# Exploring a minibinder against a Flavobacteriaceae BRCT domain-containing protein

The starting design is a 65-residue, four-helix minibinder that sits against a BRCT domain-containing protein from Flavobacteriaceae.

Target sequence: MALSEKLIRILRSNTILSELELNDLSERQGWDIVYRLKPKAELKIEICFTGFSPTEKILLTKLAEENNFHIAKSITVNLNFLCCGENAGPSKMKKAEEQNVISLSAEEFRNLITTGEIPQNTYR

Starting design: MSLRRRARRFIRRYGRFLELFRRQYGFSEEELEDMLEAAEENEAAFEALQRAMSEFLDRLFGRRQ

Predicted complex (target, then binder):
């Protein structure tokens, strides 16, 4: 059985498997290998809070730190999430969108931590 | 529901995490595109993506809920 072209391409680029070893894989086995290929680095998940009162920001920051987020003070190139309060400015939200930063409300942030569910968003 | 529709719904639901997922696991943008397209075409590819994303989110939040 020949593996799919997409799978073979990824395996050849990311493993030292020989052609004989590739030929012995099922499609399922191949995809399982792909997603186990690299040691997972320590997660560096950066979040920035904007548009909140100082008291709210302190509480949200503490919650984020307790859940292994790193706090960013601005929208940097490495930012992953922008959590927006009622006073968040449209320019920051536009900058976040341009950089593919995930924008969240405080409620969405708390739900994400609690449930693991991603907020309802339109995929591009 | 067909595989393609299920895969597209999954990709839409997790879409904004996909770039974070890609960078954390070290895949190229082309490789991620191939993985997403494969998930729409192949049940094994979709199941593997679902498992990997679930594990990624568990690591991201340090818990199981």
């Amino acid at each position: 059985m020949a593996l799919s072209e997409k799978l073979i391409r990824i395996l050849r680029s990311n493993t030292i498997l020989s052609e004989l070893e590739l030929n012995d894989l099922s499609e399922r086995q191949g995809w399982d290998i792909v997603y186990r290929l690299k040691p997972k680095a320590e997660l560096k998940i950066e979040i920035c809070f904007t548009g909140f009162s100082p008291t709210e920001k302190i509480l949200l920051t503490k919650l984020a730190e307790e859940n292994n987020f790193h706090i960013a003070k601005s929208i940097t190139v490495n930012l992953n999430f922008l959590c927006c309060g009622e006073n968040a400015g449209p320019s920051k939200m536009k900058k976040a969108e341009e950089q593919n930063v995930i924008s969240l409300s405080a409620e969405e942030f708390r739900n994400l931590i609690t449930t693991g569910e991603i907020p309802q968003n339109t995929y591009r | 529901m067909s595989l393609r529709r299920r895969a597209r719904r999954f990709i839409r639901r997790y879409g904004r995490f996909l770039e974070l997922f890609r960078r954390q696991y070290g895949f190229s943008e082309e490789e991620l595109e191939d993985m997403l397209e494969a998930a729409e075409e192949n049940e094994a590819a979709f199941e593997a993506l679902q498992r990997a994303m679930s594990e990624f989110l568990d690591r991201l939040f340090g818990r199981r809920q």

Binder helix 2 runs from target F81, L112 and I118 toward L43 and K40. Helices 3 and 4 cover target W31 and Y35, with salt bridges nearby, and helix 4 also reaches target I45 and F69.

However plausible, all structures and binding effects here are computed, not measured. Each mutant changes the binder and is compared with its parent sequence, the best design up to that point.

## 1. Q24->Y

What happens when tyrosine replaces Q24 in helix 2?

Result: Predicted binding is improved, and this mutant becomes the parent sequence. Y24 keeps glutamine's contact with target L43, reaches K40 and forms a backbone-to-backbone hydrogen bond with A41. The broad ring may help seat the helix against this target loop.

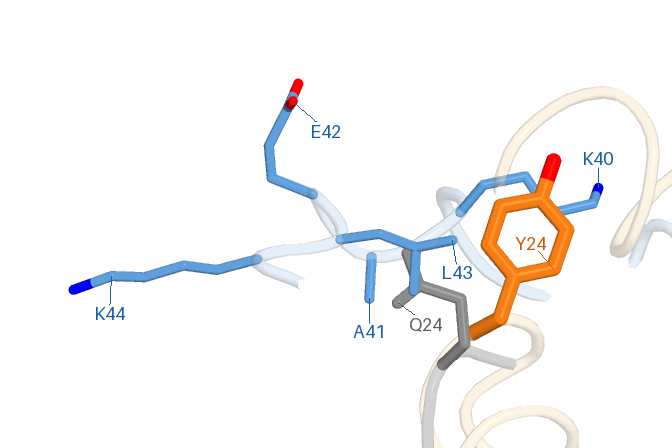
Q24->Y near target K40, A41 and L43, with the old side chain gray, the new one orange and target residues blue. Throughout, dashed lines are the polar contacts of just the one model drawn; a bond that most other predictions lack is treated as absent in the text.

## 2. R13->K

How does lysine compare with R13 in helix 1?

Result: Predicted binding is essentially unchanged, so R13 stays. Arginine forms a salt bridge with target E117, whereas lysine only grazes I118. That bridge appears dispensable.

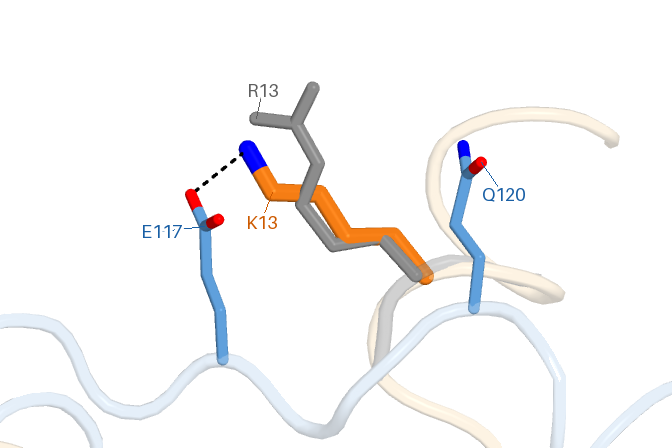
R13->K near target E117 and Q120.

## 3. L60->W

What does tryptophan do in place of L60 in helix 4?

Result: The mutant scores level with the parent sequence and is set aside. Both side chains rest against target L43 and I45, so the extra bulk finds no new partner.

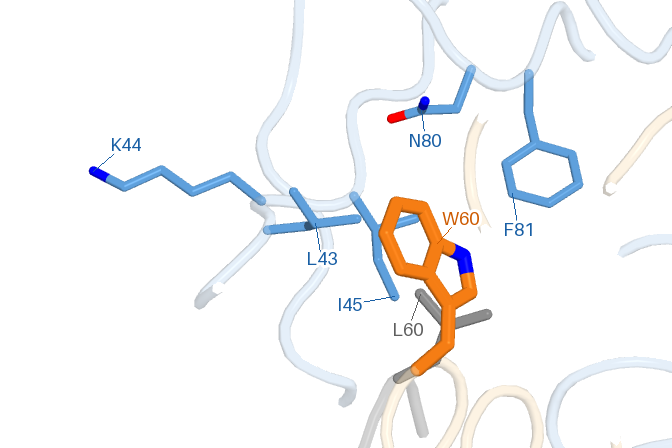
L60->W near target L43, I45 and F81.

## 4. R16->L and E31->V

What if R16 in helix 2 becomes leucine and E31 in helix 3 becomes valine?

Result: This is a poorer predicted binder, and neither change is kept. Position 16 trades contact with target I102 and a hydrogen bond to N121 for contact with N80 and F81. V31 meets target I10 but lacks glutamate's hydrogen bond to N14. Either polar loss could be responsible.

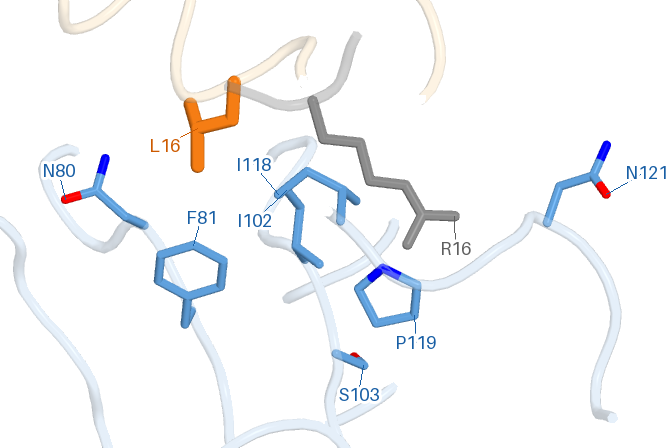
R16->L near target N80, F81, I102 and N121.

## 5. R13->D

What follows from reversing the charge of R13 with aspartate?

Result: The calculation has no clear preference, and R13 remains. The salt bridge to target E117 disappears and D13 finds no lasting partner, again suggesting that this charge matters little.

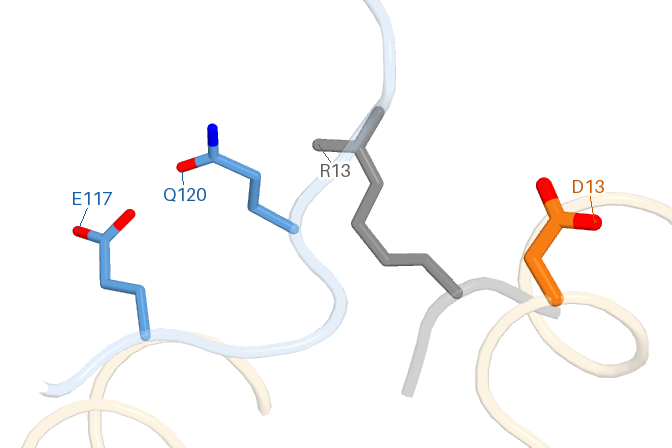
R13->D near target E117 and Q120.

## 6. F17->N

How does asparagine fare in place of F17 in helix 2?

Result: It comes out far ahead in the prediction, giving a new parent sequence. Phenylalanine lies against target F81, L112 and I118. Asparagine retains the I118 contact and hydrogen-bonds to the target backbone at G116 and I118, while binder R13 and Y14 gain hydrogen bonds to target Q120 and E117, respectively. The small amide probably suits the polar backbone of this loop.

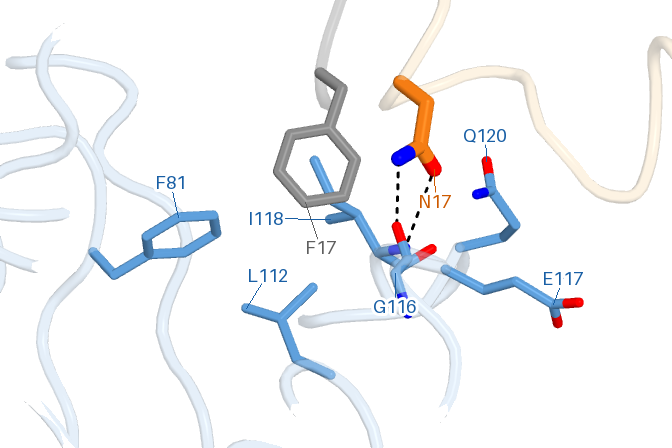
F17->N near target F81, L112, G116 and I118.

## 7. R12->H

What is the effect of replacing R12 in helix 1 with histidine?

Result: Predicted binding holds steady, and the change is not kept. Either residue only brushes target Q120, leaving little to gain or lose.

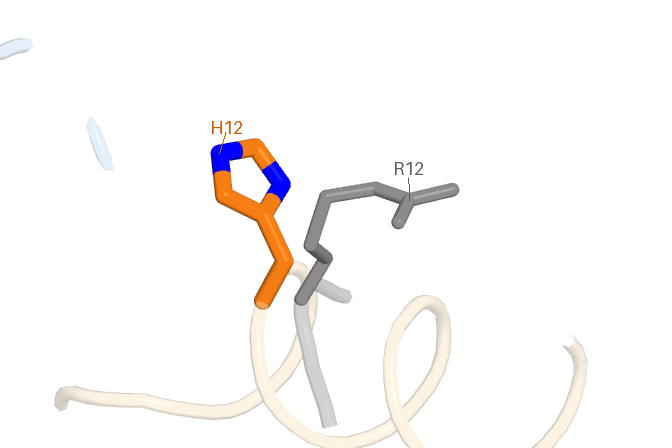
R12->H, with no target residue close enough to draw.

## 8. R16->F

What happens with phenylalanine in place of R16?

Result: The change is strongly disfavored by the calculation and is dropped. Arginine hydrogen-bonds with target P119, Q120 and T122. Phenylalanine keeps contact with target I102 and I118 and adds N80 and F81, but those bonds vanish, as do some made by binder R13, Y14 and N17. Nonpolar contact seems a poor substitute for this network.

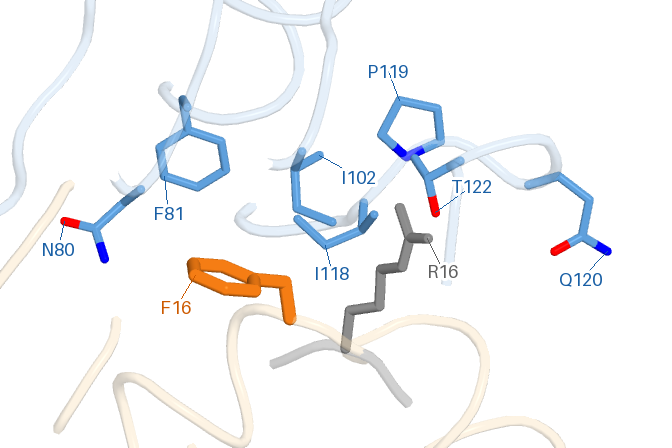
R16->F near target F81, I102, P119, Q120 and T122.

## 9. E31->R and M35->W

How does helix 3 respond to arginine at 31 and tryptophan at 35?

Result: The mutant scores far below the parent sequence and is discarded. In the parent, E31 hydrogen-bonds to target N14, and M35 nestles among target I10, W31 and Y35. The mutant cannot be placed reliably, so its contacts are unknown. Crowding or the reversed charge could be the cause.

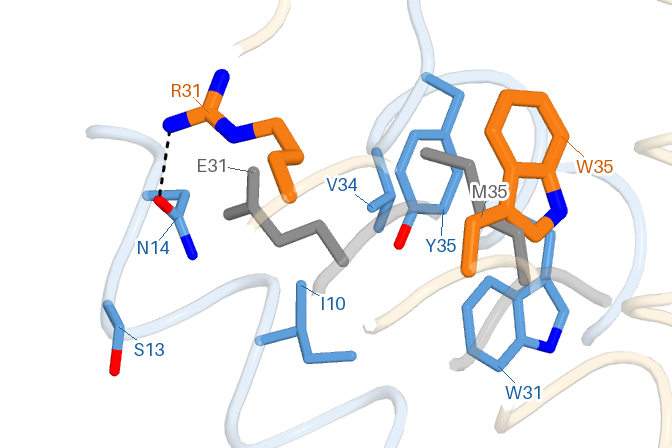
E31->R and M35->W near target I10, N14, W31 and Y35.

## 10. R12->Y and G15->Y

What if tyrosines replace R12 and the loop residue G15?

Result: The prediction is about even, so the parent sequence stands. Both positions merely skim target Q120 before and after, apparently too peripheral for the rings to contribute.

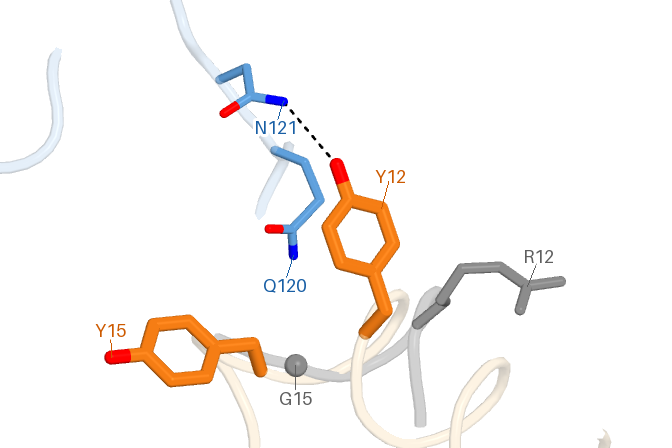
R12->Y and G15->Y near target Q120 and N121.

## 11. N17->M and M35->I

What comes of pairing methionine at 17 with isoleucine at 35?

Result: This is a better predicted binder, and both changes carry forward. M17 gives up asparagine's hydrogen bonds but fits against target F81, L112 and I118, perhaps helped by its flexibility. I35 keeps contact with target W31 while losing I10 and Y35. Neither change can be credited alone.

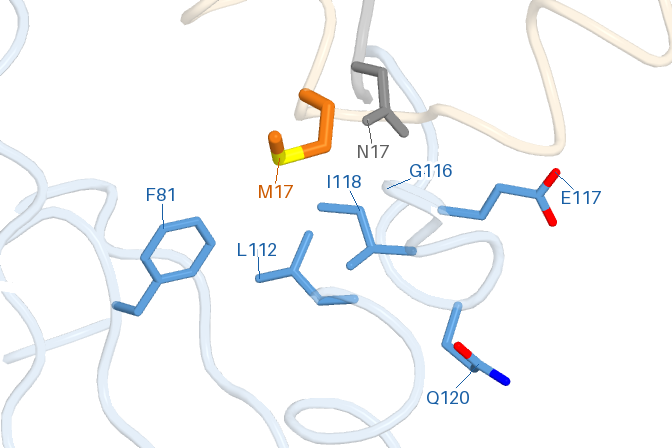
N17->M near target F81, L112, G116 and I118.

## 12. E33->D and N42->S

What happens when E33 in helix 3 shortens to aspartate and loop residue N42 to serine?

Result: Predicted binding is greatly reduced, and the pair is rejected. D33 loses glutamate's salt bridge to target R124, while S42 keeps the hydrogen bond to target E27 but with less contact. The binder shifts, and its R13 and Y14 lose contacts with target G116 to I118. Shorter reach at either changed position may be to blame.

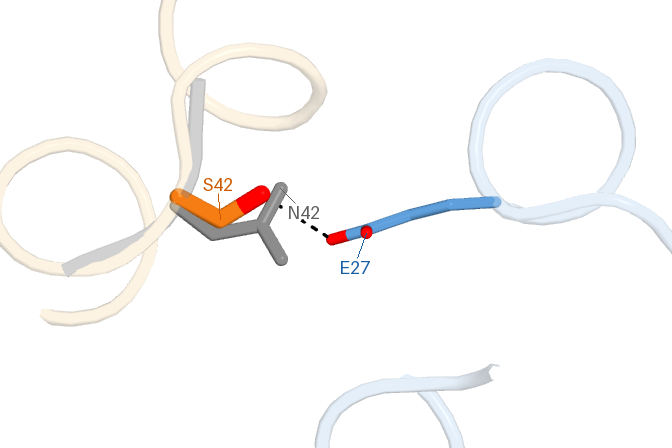
N42->S near target E27, with the old binder overlaid on the new pose.

## 13. Y25->F

How does phenylalanine compare with Y25 in helix 2?

Result: The two score about alike, and Y25 is retained. Either ring lies against target Y35 and K40, suggesting that the hydroxyl adds little.

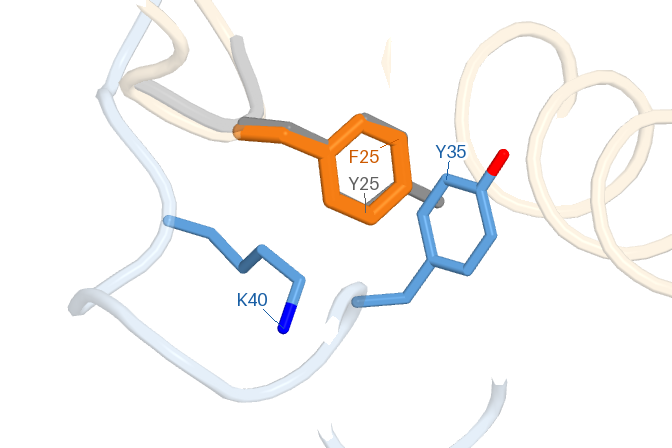
Y25->F near target Y35 and K40.

## 14. E47->D

What does shortening E47 in helix 4 to aspartate do?

Result: It leaves predicted binding much the same and is not adopted. Although E47 pairs with target R28 in the starting design, it has no persistent target contact in the parent sequence, and D47 has none either.

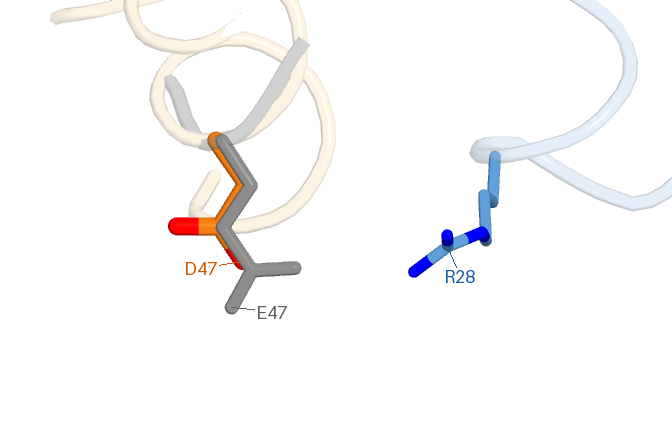
E47->D near target R28.

## 15. M17->Y and Y25->F

What if M17 becomes tyrosine while Y25 becomes phenylalanine?

Result: The mutant comes out far behind in the prediction and is dropped. F25 keeps its contacts and is neutral alone, which points to position 17. Y17 touches target F81 and I118 but loses L112, and binder R13 and Y14 lose contacts with target G116 to I118. A rigid ring may hold that loop away.

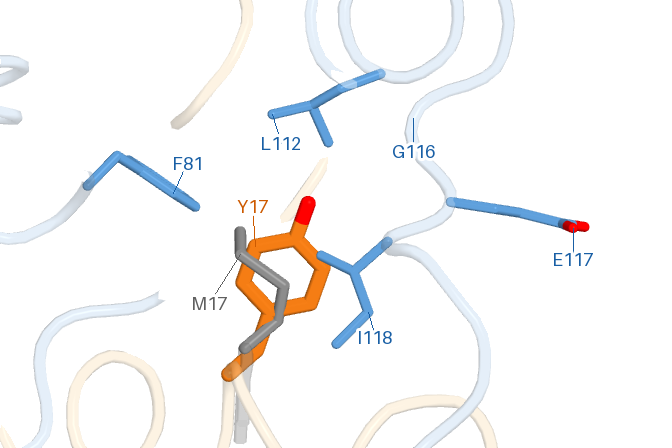
M17->Y near target F81, L112 and I118.

## 16. R23->V

How does valine fare in place of R23 in helix 2?

Result: The calculation favors neither, so R23 stays. Both make only glancing contact with target A41 and L43, as expected at an interface edge.

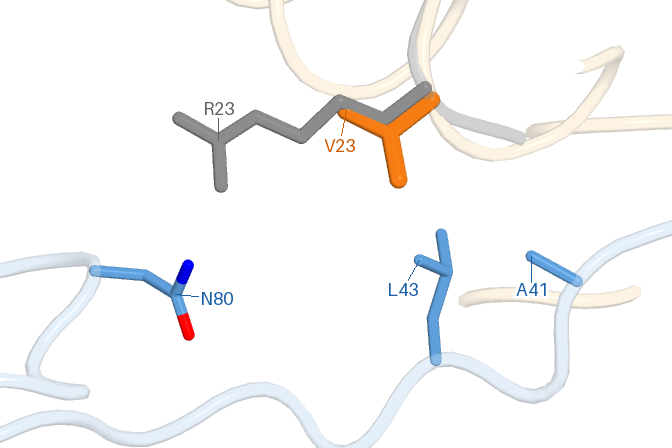
R23->V near target A41, L43 and N80.

## 17. M17->L

What happens when leucine replaces M17?

Result: The mutant scores below the parent sequence, and M17 remains. Methionine lies against target F81, L112 and I118, whereas leucine only grazes F81 and G116. Though also hydrophobic, the branched side chain seems to lack the reach or shape for this patch.

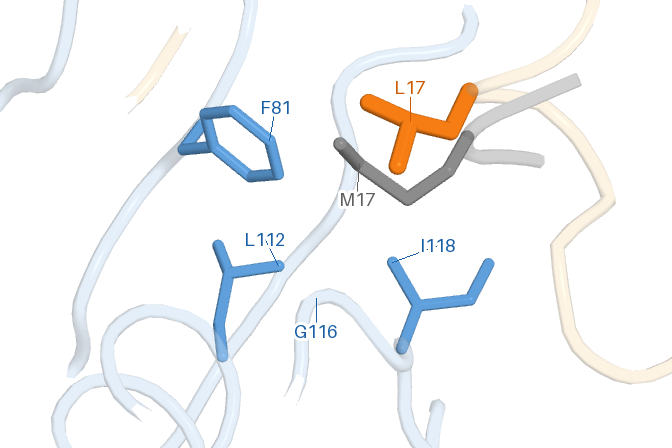
M17->L near target F81, L112, G116 and I118.

## What does this target want from a binder?

The best design overall is mutant 11, which carries Q24->Y, F17->M and M35->I relative to the start. It scores far above the starting design, with a confidently predicted interface.

Final design: MSLRRRARRFIRRYGRMLELFRRYYGFSEEELEDILEAAEENEAAFEALQRAMSEFLDRLFGRRQ

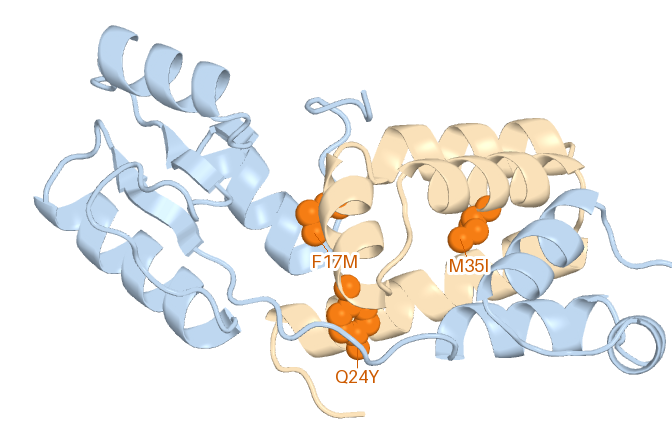
The final complex, with the target pale blue, the binder pale orange and side chains that differ from the start as orange spheres.

In binder helix 2, the predictions favor hydrogen-bonding arginine at 16, tyrosine at 24, and either tyrosine or phenylalanine at 25. At 17, they favor asparagine bonding to the target backbone or, alongside I35, methionine reaching target F81, L112 and I118.

Binder F21, F27, I35 and nearby alanines supply nonpolar cover for target W31 and Y35, and binder L60 and F61 meet further hydrophobic surface. Acidic binder residues E31, E33, D34 and E37 pair with target N14, R124, R9 and K6, respectively. Most of these roles rest on modelled contacts rather than isolated changes. Binder positions 12, 13, 15, 23, 47 and 60 tolerate the replacements tried.

The predictions disfavor a hydrophobic side chain at 16 and an aromatic ring or leucine at 17. They also argue against combining arginine at 31 with tryptophan at 35, or shortening the side chains at 33 and 42 together.